# Designing an antibody Fv against bacterial small ribosomal subunit protein bS16

Target sequence: MTVIRLTRMGRKKRPFYRIAVTDSRKRRDGGWIELIGYYNPMTKELQVDNERVDYWVGVGAQLSDRVKKITGR

Starting Fv, numbered sequentially along each chain: VH: QVQLLQSGAELVRPGASVTLSCKASGYTETNYVSHWVKQTPVRGLDWIGAFEAEIDFRASNQKVKGRAILTADKSSSTAYMELRSLTSEDSAVYYCTRHPPGSLEYVWGTGTTVTVSS VL: DVLMTQTPLSLPVSLGGQASISCRSSQSLVDSNGNNYLEWYLQKPGQSPKLLIYKASNRASGVPDRFSGSGSGTDFTLKISRVETEDLGVYYCFQTFTDEATFGGGTKLEIK

Predicted starting complex, target first:
Amino acid sequence: MTVIRLTRMGRKKRPFYRIAVTDSRKRRDGGWIELIGYYNPMTKELQVDNERVDYWVGVGAQLSDRVKKITGR
Amino acid sequence: QVQLLQSGAELVRPGASVTLSCKASGYTETNYVSHWVKQTPVRGLDWIGAFEAEIDFRASNQKVKGRAILTADKSSSTAYMELRSLTSEDSAVYYCTRHPPGSLEYVWGTGTTVTVSS
Amino acid sequence: DVLMTQTPLSLPVSLGGQASISCRSSQSLVDSNGNNYLEWYLQKPGQSPKLLIYKASNRASGVPDRFSGSGSGTDFTLKISRVETEDLGVYYCFQTFTDEATFGGGTKLEIK
Repeated sequence: MTVIRLTRMGRKKRPFYRIAVTDSRKRRDGGWIELIGYYNPMTKELQVDNERVDYWVGVGAQLSDRVKKITGR
Repeated sequence: QVQLLQSGAELVRPGASVTLSCKASGYTETNYVSHWVKQTPVRGLDWIGAFEAEIDFRASNQKVKGRAILTADKSSSTAYMELRSLTSEDSAVYYCTRHPPGSLEYVWGTGTTVTVSS
Repeated sequence: DVLMTQTPLSLPVSLGGQASISCRSSQSLVDSNGNNYLEWYLQKPGQSPKLLIYKASNRASGVPDRFSGSGSGTDFTLKISRVETEDLGVYYCFQTFTDEATFGGGTKLEIK
């Protein structure tokens, strides 16, 4: 099942999350299909490529609850 | 009208812990980033930490590392800060503030005065 | 830690006059996209702080245009034209570039 979800960057002092298309059955660190955005809770930067979200949702991908809530979808 | 209502004044002894609460009124967003800010007359505003429950994000300043525990109860729209091992240096007004993820829309609480005395 | 240094600590001003407040950071606050993660707050007596400026130069909603922010990297300035009584209070700069956000020491704007 294809899922759009957050994955955390490895940097401790600069919090940064990727918004990624993944297969829900794969390991997170090697299984993402496409990076479509990012989120930084300290700076409040939230970028989402809405065309890519629309494409993946249109072909059956599911948004994780976390992605729905931070993007307002 | 959205408000953050903070718990009432606390008078506590050195070495004790205190838990401060910060409840939203007026039906704000269910997901948000909470920040806690300390204020004293001498040092002014001092950022303590931040918490976003949905993604389990936490950050805190070095001065309170390990002593400040930030949590939230989403069902009651309440954020909490527990501050442990209090000293007189912790006497201050403590504010909470919050914003939805990615939003510049800040809401500030009313502040809670904590007095640590022997 | 990012040290935020504000000057002056106290700024007497005449009503209708101009005020200029400086904030310097110990490291750059600009990201690769050119965004400066520097905010300005005003705390009026007896009130909670309120956001005036975000990303160094953008006015928050409802903030009058007599407030303007400028600067980039490590040096930032808040200017207030035509100072009014409701502008009196303590001004703080604040950085969110790192996961240990920091305030400046504050600048008290007061009547001459």

Every structure and outcome here is computed, and none is measured.

## Design 1: heavy-chain Phe57→Leu

Problem: Would you keep the Phe57→Leu variant or drop it?

Solution: Drop it; predicted binding suffers greatly. In CDR-H2, Phe57 rests against target Pro15, Pro41 and Met42. With leucine, no reliable complex emerges, suggesting that this nonpolar patch needs the broad ring.

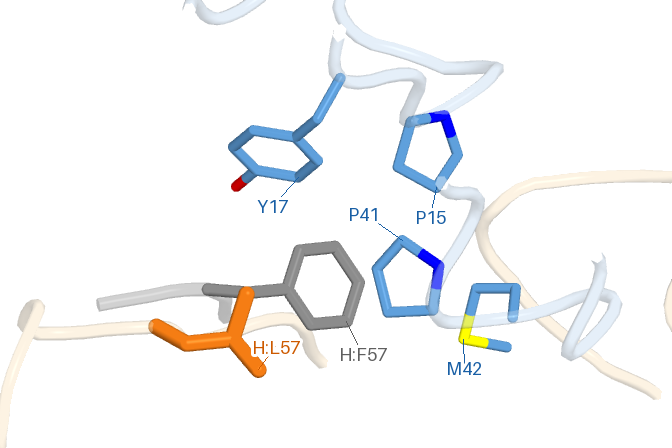
Heavy-chain Phe57→Leu overlaid on the earlier pose, with the old side chain gray, the new one orange, and target Pro15, Tyr17, Pro41 and Met42 blue. Dashes in these pictures mark polar contacts in a single prediction; some don't hold up in repeat predictions, and the text doesn't count them.

## Design 2: heavy-chain His35→Tyr, Phe57→Leu, Tyr106→Val; light-chain Phe97→Tyr

Problem: I need a binder at least as good as the working design. Does this variant clear that bar?

Solution: No, it is predicted to fall far short. Heavy-chain His35 and Tyr106 originally meet target Met42 and Lys44, respectively, and light-chain Phe97 meets target Arg14. The variant cannot be placed reliably. Phe57→Leu may be enough to explain this, so the other replacements cannot be judged.

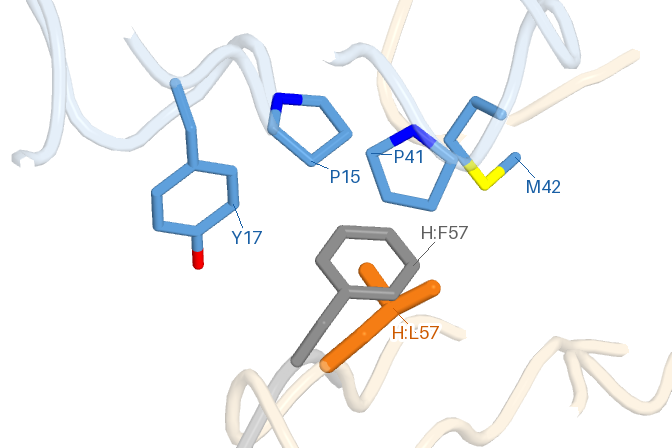
Heavy-chain Phe57→Leu with target Pro15, Tyr17, Pro41 and Met42.

## Design 3: light-chain Thr96→Gly, Phe97→Leu

Problem: Would this pair likely compromise the binder's hold on the target?

Solution: Yes, the predicted hold loosens. In CDR-L3, glycine loses Thr96's hydrogen bond to the target Met42 backbone, while Leu97 still lies against target Arg14. Light-chain Ser28 and Val30 gain backbone hydrogen bonds to that arginine, but light-chain Asp31 nears the like-charged target Glu45. The lost bond and added repulsion may outweigh the gains.

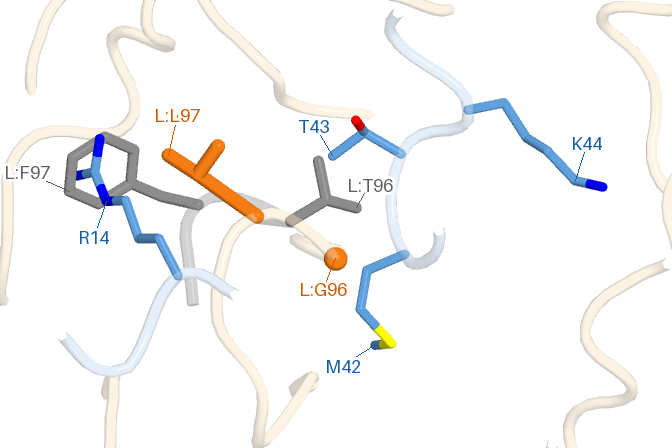
Light-chain Thr96→Gly and Phe97→Leu with target Arg14, Met42 and Thr43.

## Design 4: heavy-chain Ile55→Lys; light-chain Tyr37→Glu

Problem: What is the binding outcome of these two replacements?

Solution: A large predicted reduction, with no dependable binding geometry. Ile55 nestles among target Leu6, Tyr17, Tyr39 and Arg66, while Tyr37 contacts target Thr43 and Glu45. Each replacement would bring like charges together, lysine by Arg66 and glutamate by Glu45, so either could be responsible.

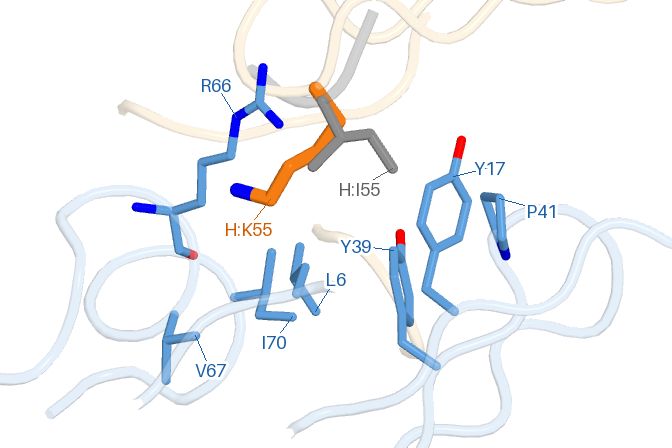
Heavy-chain Ile55→Lys overlaid on the earlier pose, with target Leu6, Tyr17, Tyr39 and Arg66.

## Design 5: light-chain Tyr37→Phe

Problem: Relative to the working design, would Tyr37→Phe be expected to raise or lower binding?

Solution: Neither; predicted binding stays about the same. This CDR-L1 residue loses its hydrogen bond to target Glu45 but still leans on target Thr43 and Glu45, so the hydroxyl seems dispensable. The starting Fv remains the working design.

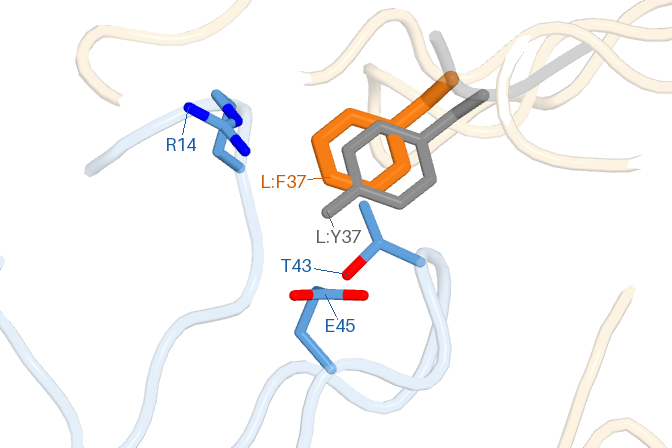
Light-chain Tyr37→Phe with target Arg14, Thr43 and Glu45.

## Design 6: heavy-chain Leu104→Tyr; light-chain Phe97→Trp

Problem: Is this pair predicted to strengthen or weaken binding?

Solution: It is predicted to strengthen it. In CDR-H3, Leu104 only grazes target Lys44, whereas tyrosine lies against it and hydrogen-bonds to the target Thr43 backbone. Trp97 keeps the contact with target Arg14. Large rings plausibly suit these long side chains, though neither replacement is tested alone. Both enter the working design.

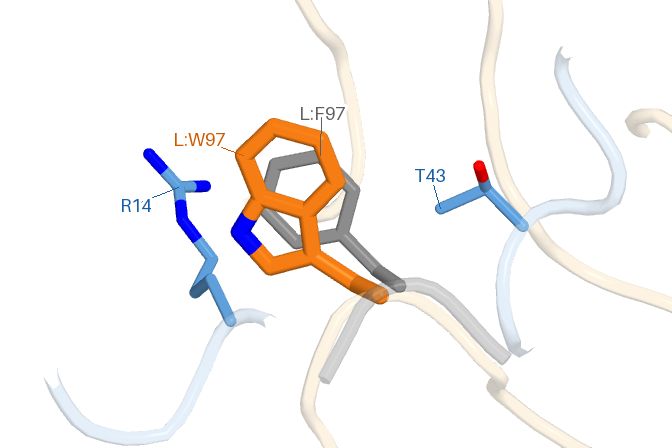
Light-chain Phe97→Trp with target Arg14 and Thr43.

## Design 7: heavy-chain Glu52→Leu

Problem: Would you keep the Glu52→Leu variant or drop it?

Solution: Keep it; predicted binding improves. This CDR-H2 position gives up a hydrogen bond to target Tyr39 but stays against that residue. Heavy-chain Ile55 now reaches target Ile70, and heavy-chain Lys74 no longer sits near target Lys69. Leucine probably costs less to bury here than a charged glutamate. It joins the working design.

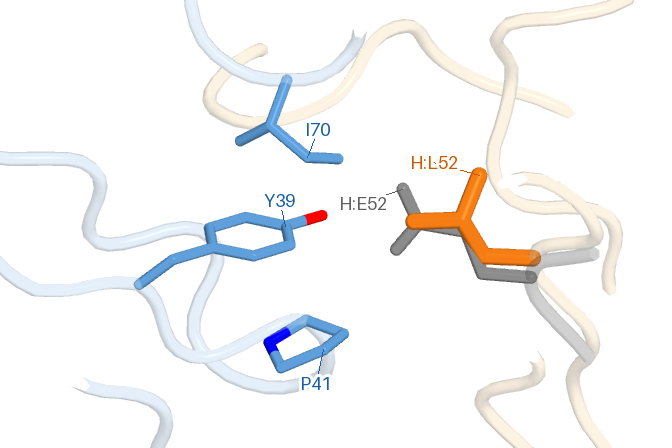
Heavy-chain Glu52→Leu with target Tyr39, Pro41 and Ile70.

## Design 8: heavy-chain Tyr106→Trp; light-chain Tyr37→Phe, Thr98→Glu, Asp99→Ser

Problem: Does this variant at least match the working design?

Solution: Yes, and it is predicted to surpass it. Glu98 settles against target Lys13, which threonine only brushed. Ser99 trades packing against that lysine for a second hydrogen bond to its backbone. Trp106 and Phe37 keep their packing but lose hydrogen bonds to target Lys44 and Glu45, respectively.

Elsewhere, heavy-chain His35 and light-chain Thr96 gain packing against target Met42, while hydrogen bonds to target Met42 and Arg66 disappear. A better fit around Lys13 may contribute, but the credit cannot be divided. All four replacements carry forward.

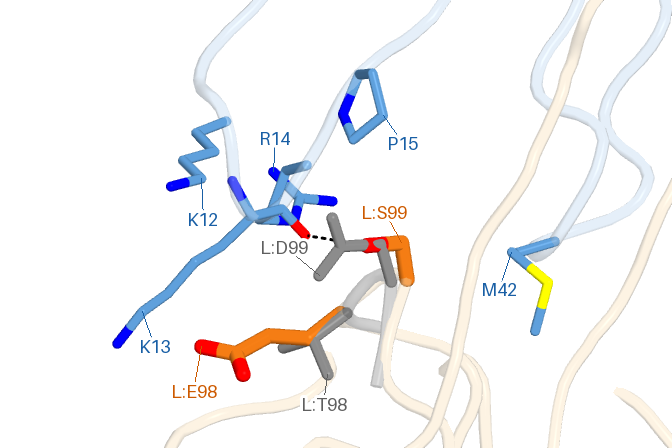
Light-chain Thr98→Glu and Asp99→Ser with target Lys13, Pro15 and Met42.

## Design 9: heavy-chain Ile55→Val, Phe57→Ile, Gly102→Glu; light-chain Ser99→Val

Problem: Would these replacements likely compromise the binder's hold?

Solution: Yes, severely, according to the prediction, and no credible complex forms. Ile55 and Phe57 cover the largely nonpolar surface around target Tyr17, and smaller side chains may leave gaps. Adding a charge at Gly102, near target Leu46, or removing the Ser99 hydroxyl could also hurt.

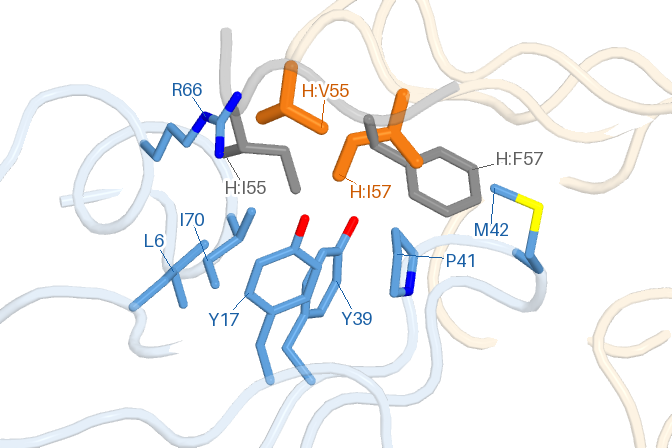
Heavy-chain Ile55→Val and Phe57→Ile with target Leu6, Tyr17, Tyr39 and Met42.

## Design 10: heavy-chain Pro101→Gly, Gly102→Tyr

Problem: What is the binding outcome of this CDR-H3 pair?

Solution: A steep predicted reduction. Pro101 sits against target Tyr39 and Ile70, while Gly102 skims target Tyr39, Lys44 and Leu46. The variant's placement is uncertain, but losing proline may slacken the loop, and tyrosine may not fit where glycine does.

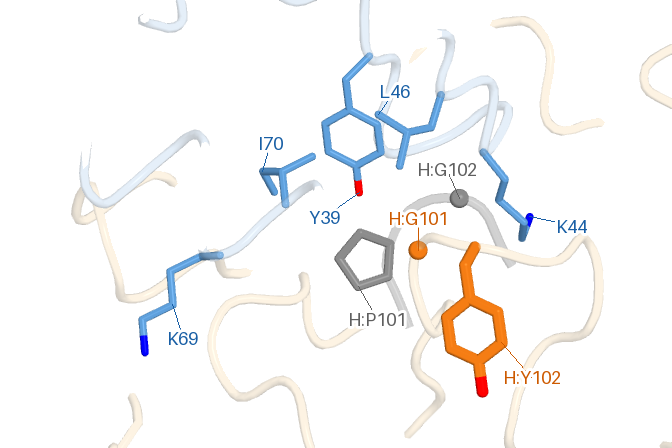
Heavy-chain Pro101→Gly and Gly102→Tyr overlaid on the earlier pose, with target Tyr39, Lys44, Leu46 and Ile70.

## Design 11: heavy-chain Ala50→Tyr, Phe57→Ala, Pro101→Tyr; light-chain Ser99→Thr

Problem: Would these replacements be expected to raise or lower binding?

Solution: They are expected to lower it sharply. Alanine removes the Phe57 ring from target Tyr17, Pro41 and Met42. The tyrosines may crowd target Met42 and Tyr39, and threonine adds a branch beside target Lys13. Without a trustworthy complex, these causes remain conjecture.

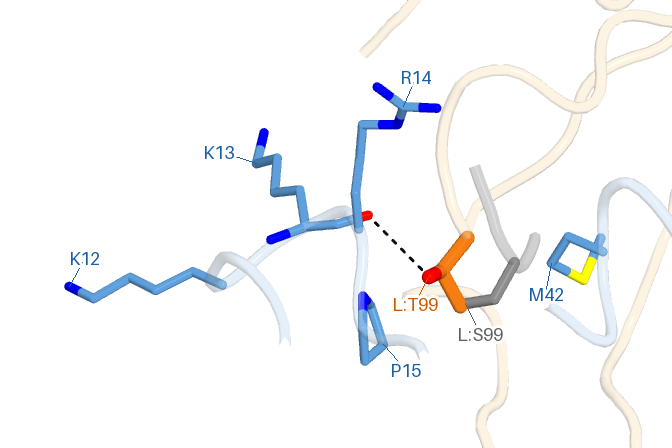
Light-chain Ser99→Thr with target Lys13, Arg14 and Pro15.

## Design 12: heavy-chain Glu54→Asp, Ile55→Gln; light-chain Asn35→Lys, Thr96→Leu

Problem: Is this combination predicted to strengthen or weaken binding?

Solution: It is predicted to weaken it greatly, leaving the new contacts unresolved. In the working design, Glu54 meets target Lys69, Thr96 meets target Met42, and Asn35 hardly reaches target Glu45. Polar glutamine in the mostly hydrophobic site of Ile55 is one plausible cause.

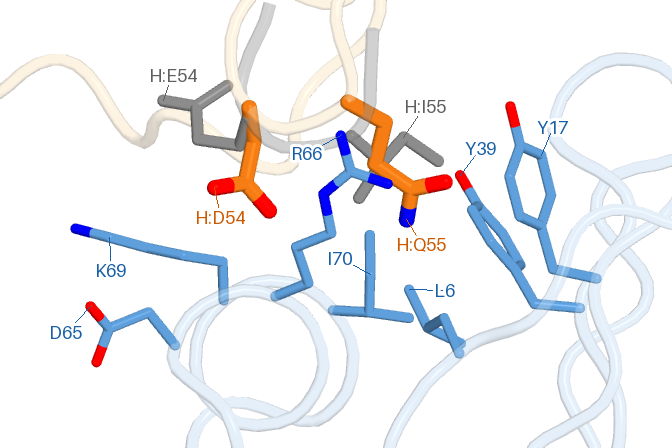
Heavy-chain Glu54→Asp and Ile55→Gln overlaid on the earlier pose, with target Leu6, Tyr17, Arg66 and Lys69.

## Design 13: light-chain Thr96→Gly, Ser99→Asn

Problem: Would you keep this variant or drop it?

Solution: Drop it; predicted binding suffers badly. Glycine loses most of Thr96's contact with target Met42. Asn99 lies against target Lys13 but keeps only one of serine's two hydrogen bonds. Heavy-chain His35 and light-chain Trp97 and Glu98 also lose contacts, suggesting a disturbance that spreads beyond the replaced residues.

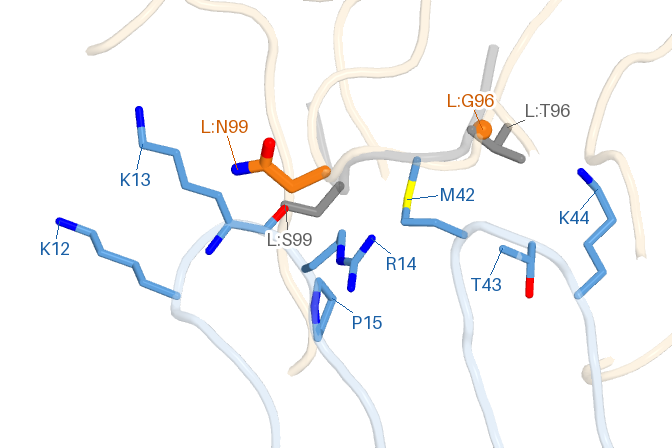
Light-chain Thr96→Gly and Ser99→Asn with target Lys13, Pro15 and Met42.

## Design 14: heavy-chain Glu54→Ile, His99→Tyr, Pro101→Leu; light-chain Asn33→Ser

Problem: Is this variant at least as good as the working design?

Solution: No, predicted binding falls far short, and no convincing arrangement is found. Glu54, His99 and Pro101 ordinarily contact target Lys69, Lys44 and Tyr39, respectively, while Asn33 only grazes target Tyr38. Bulkier residues may distort CDR-H3, though no single cause is isolated.

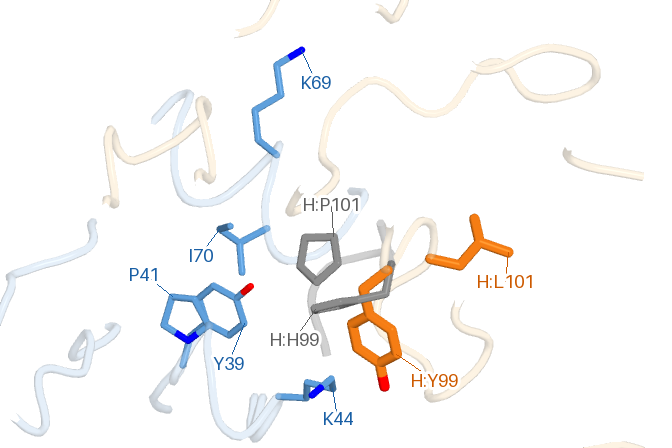
Heavy-chain His99→Tyr and Pro101→Leu overlaid on the earlier pose, with target Tyr39, Lys44 and Ile70.

## Design 15: heavy-chain His99→Glu, Ser103→Lys

Problem: Would this pair likely compromise the binder's hold?

Solution: Yes, the modelled hold is much weaker. Glu99 rests against target Lys44 as histidine did, without forming a salt bridge, and position 103 remains peripheral. Heavy-chain Tyr104 even gains a hydrogen bond to target Glu45. The contacts do not explain this loss.

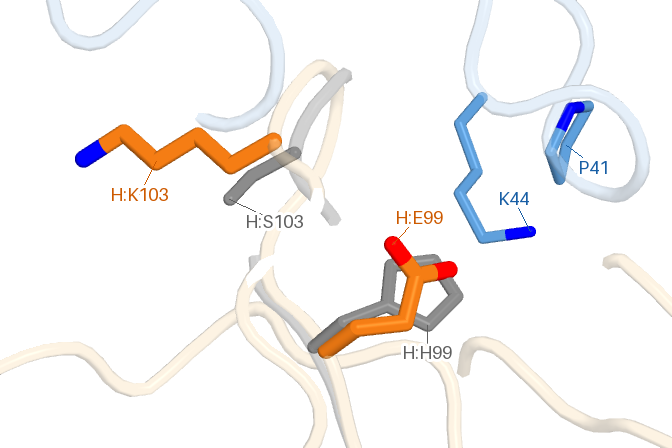
Heavy-chain His99→Glu and Ser103→Lys with target Pro41 and Lys44.

## Design 16: heavy-chain Phe57→Met; light-chain Phe37→Tyr

Problem: What is the binding outcome of these two replacements?

Solution: A large predicted reduction, with no well-defined complex. Tyrosine and phenylalanine performed alike beside target Thr43 and Glu45 in Design 5, so suspicion falls on Phe57→Met. Flexible methionine probably cannot reproduce the ring's fit against target Tyr17, Pro41 and Met42.

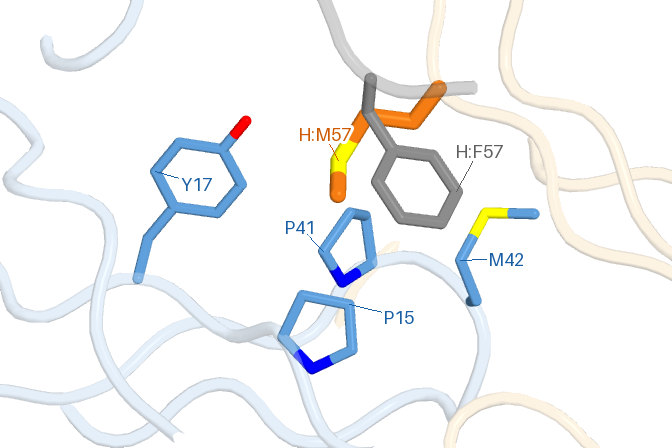
Heavy-chain Phe57→Met with target Pro15, Tyr17, Pro41 and Met42.

## What this target wants from a binder

Design 8 is the best overall, with a confidently modelled interface and far better predicted binding than the starting Fv. It carries heavy-chain Glu52→Leu, Leu104→Tyr and Tyr106→Trp, plus light-chain Tyr37→Phe, Phe97→Trp, Thr98→Glu and Asp99→Ser.

Final sequence: VH: QVQLLQSGAELVRPGASVTLSCKASGYTETNYVSHWVKQTPVRGLDWIGAFLAEIDFRASNQKVKGRAILTADKSSSTAYMELRSLTSEDSAVYYCTRHPPGSYEWVWGTGTTVTVSS VL: DVLMTQTPLSLPVSLGGQASISCRSSQSLVDSNGNNFLEWYLQKPGQSPKLLIYKASNRASGVPDRFSGSGSGTDFTLKISRVETEDLGVYYCFQTWESEATFGGGTKLEIK

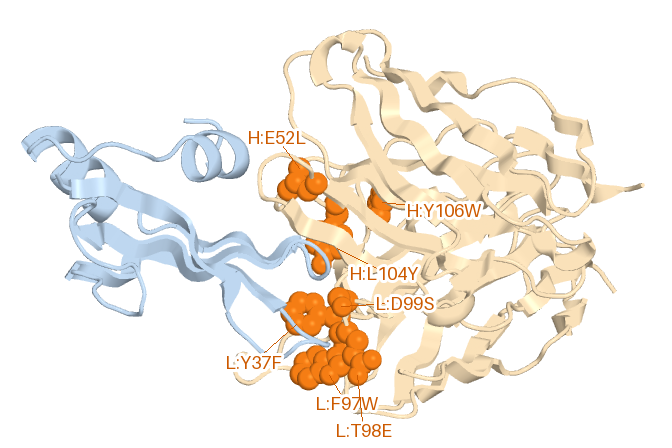
The final complex, with the target pale blue, the binder pale orange, and side chains that differ from the start as orange spheres.

The predictions favor a hydrophobic core of heavy-chain Leu52, Ile55, Phe57 and Pro101 over target Tyr17, Tyr39, Pro41, Met42 and Ile70. They also favor aromatic rings against long basic side chains: heavy-chain His99, Tyr104 and Trp106 at target Lys44, and light-chain Trp97 at target Arg14.

On the light chain, the favored design keeps salt bridges from Glu39 and Lys55 to target Lys44 and Glu45, although neither was varied. It places Thr96 against target Met42, and acidic Glu98 and small, polar Ser99 at target Lys13. Light-chain position 37 appears to accept either phenylalanine or tyrosine.

The clearest thing to avoid is losing the heavy-chain Phe57 ring. Less certainly, because these replacements came in groups, the predictions disfavor polar or smaller residues at heavy-chain 55, changes to heavy-chain His99, Pro101 or Gly102, and glycine at light-chain 96.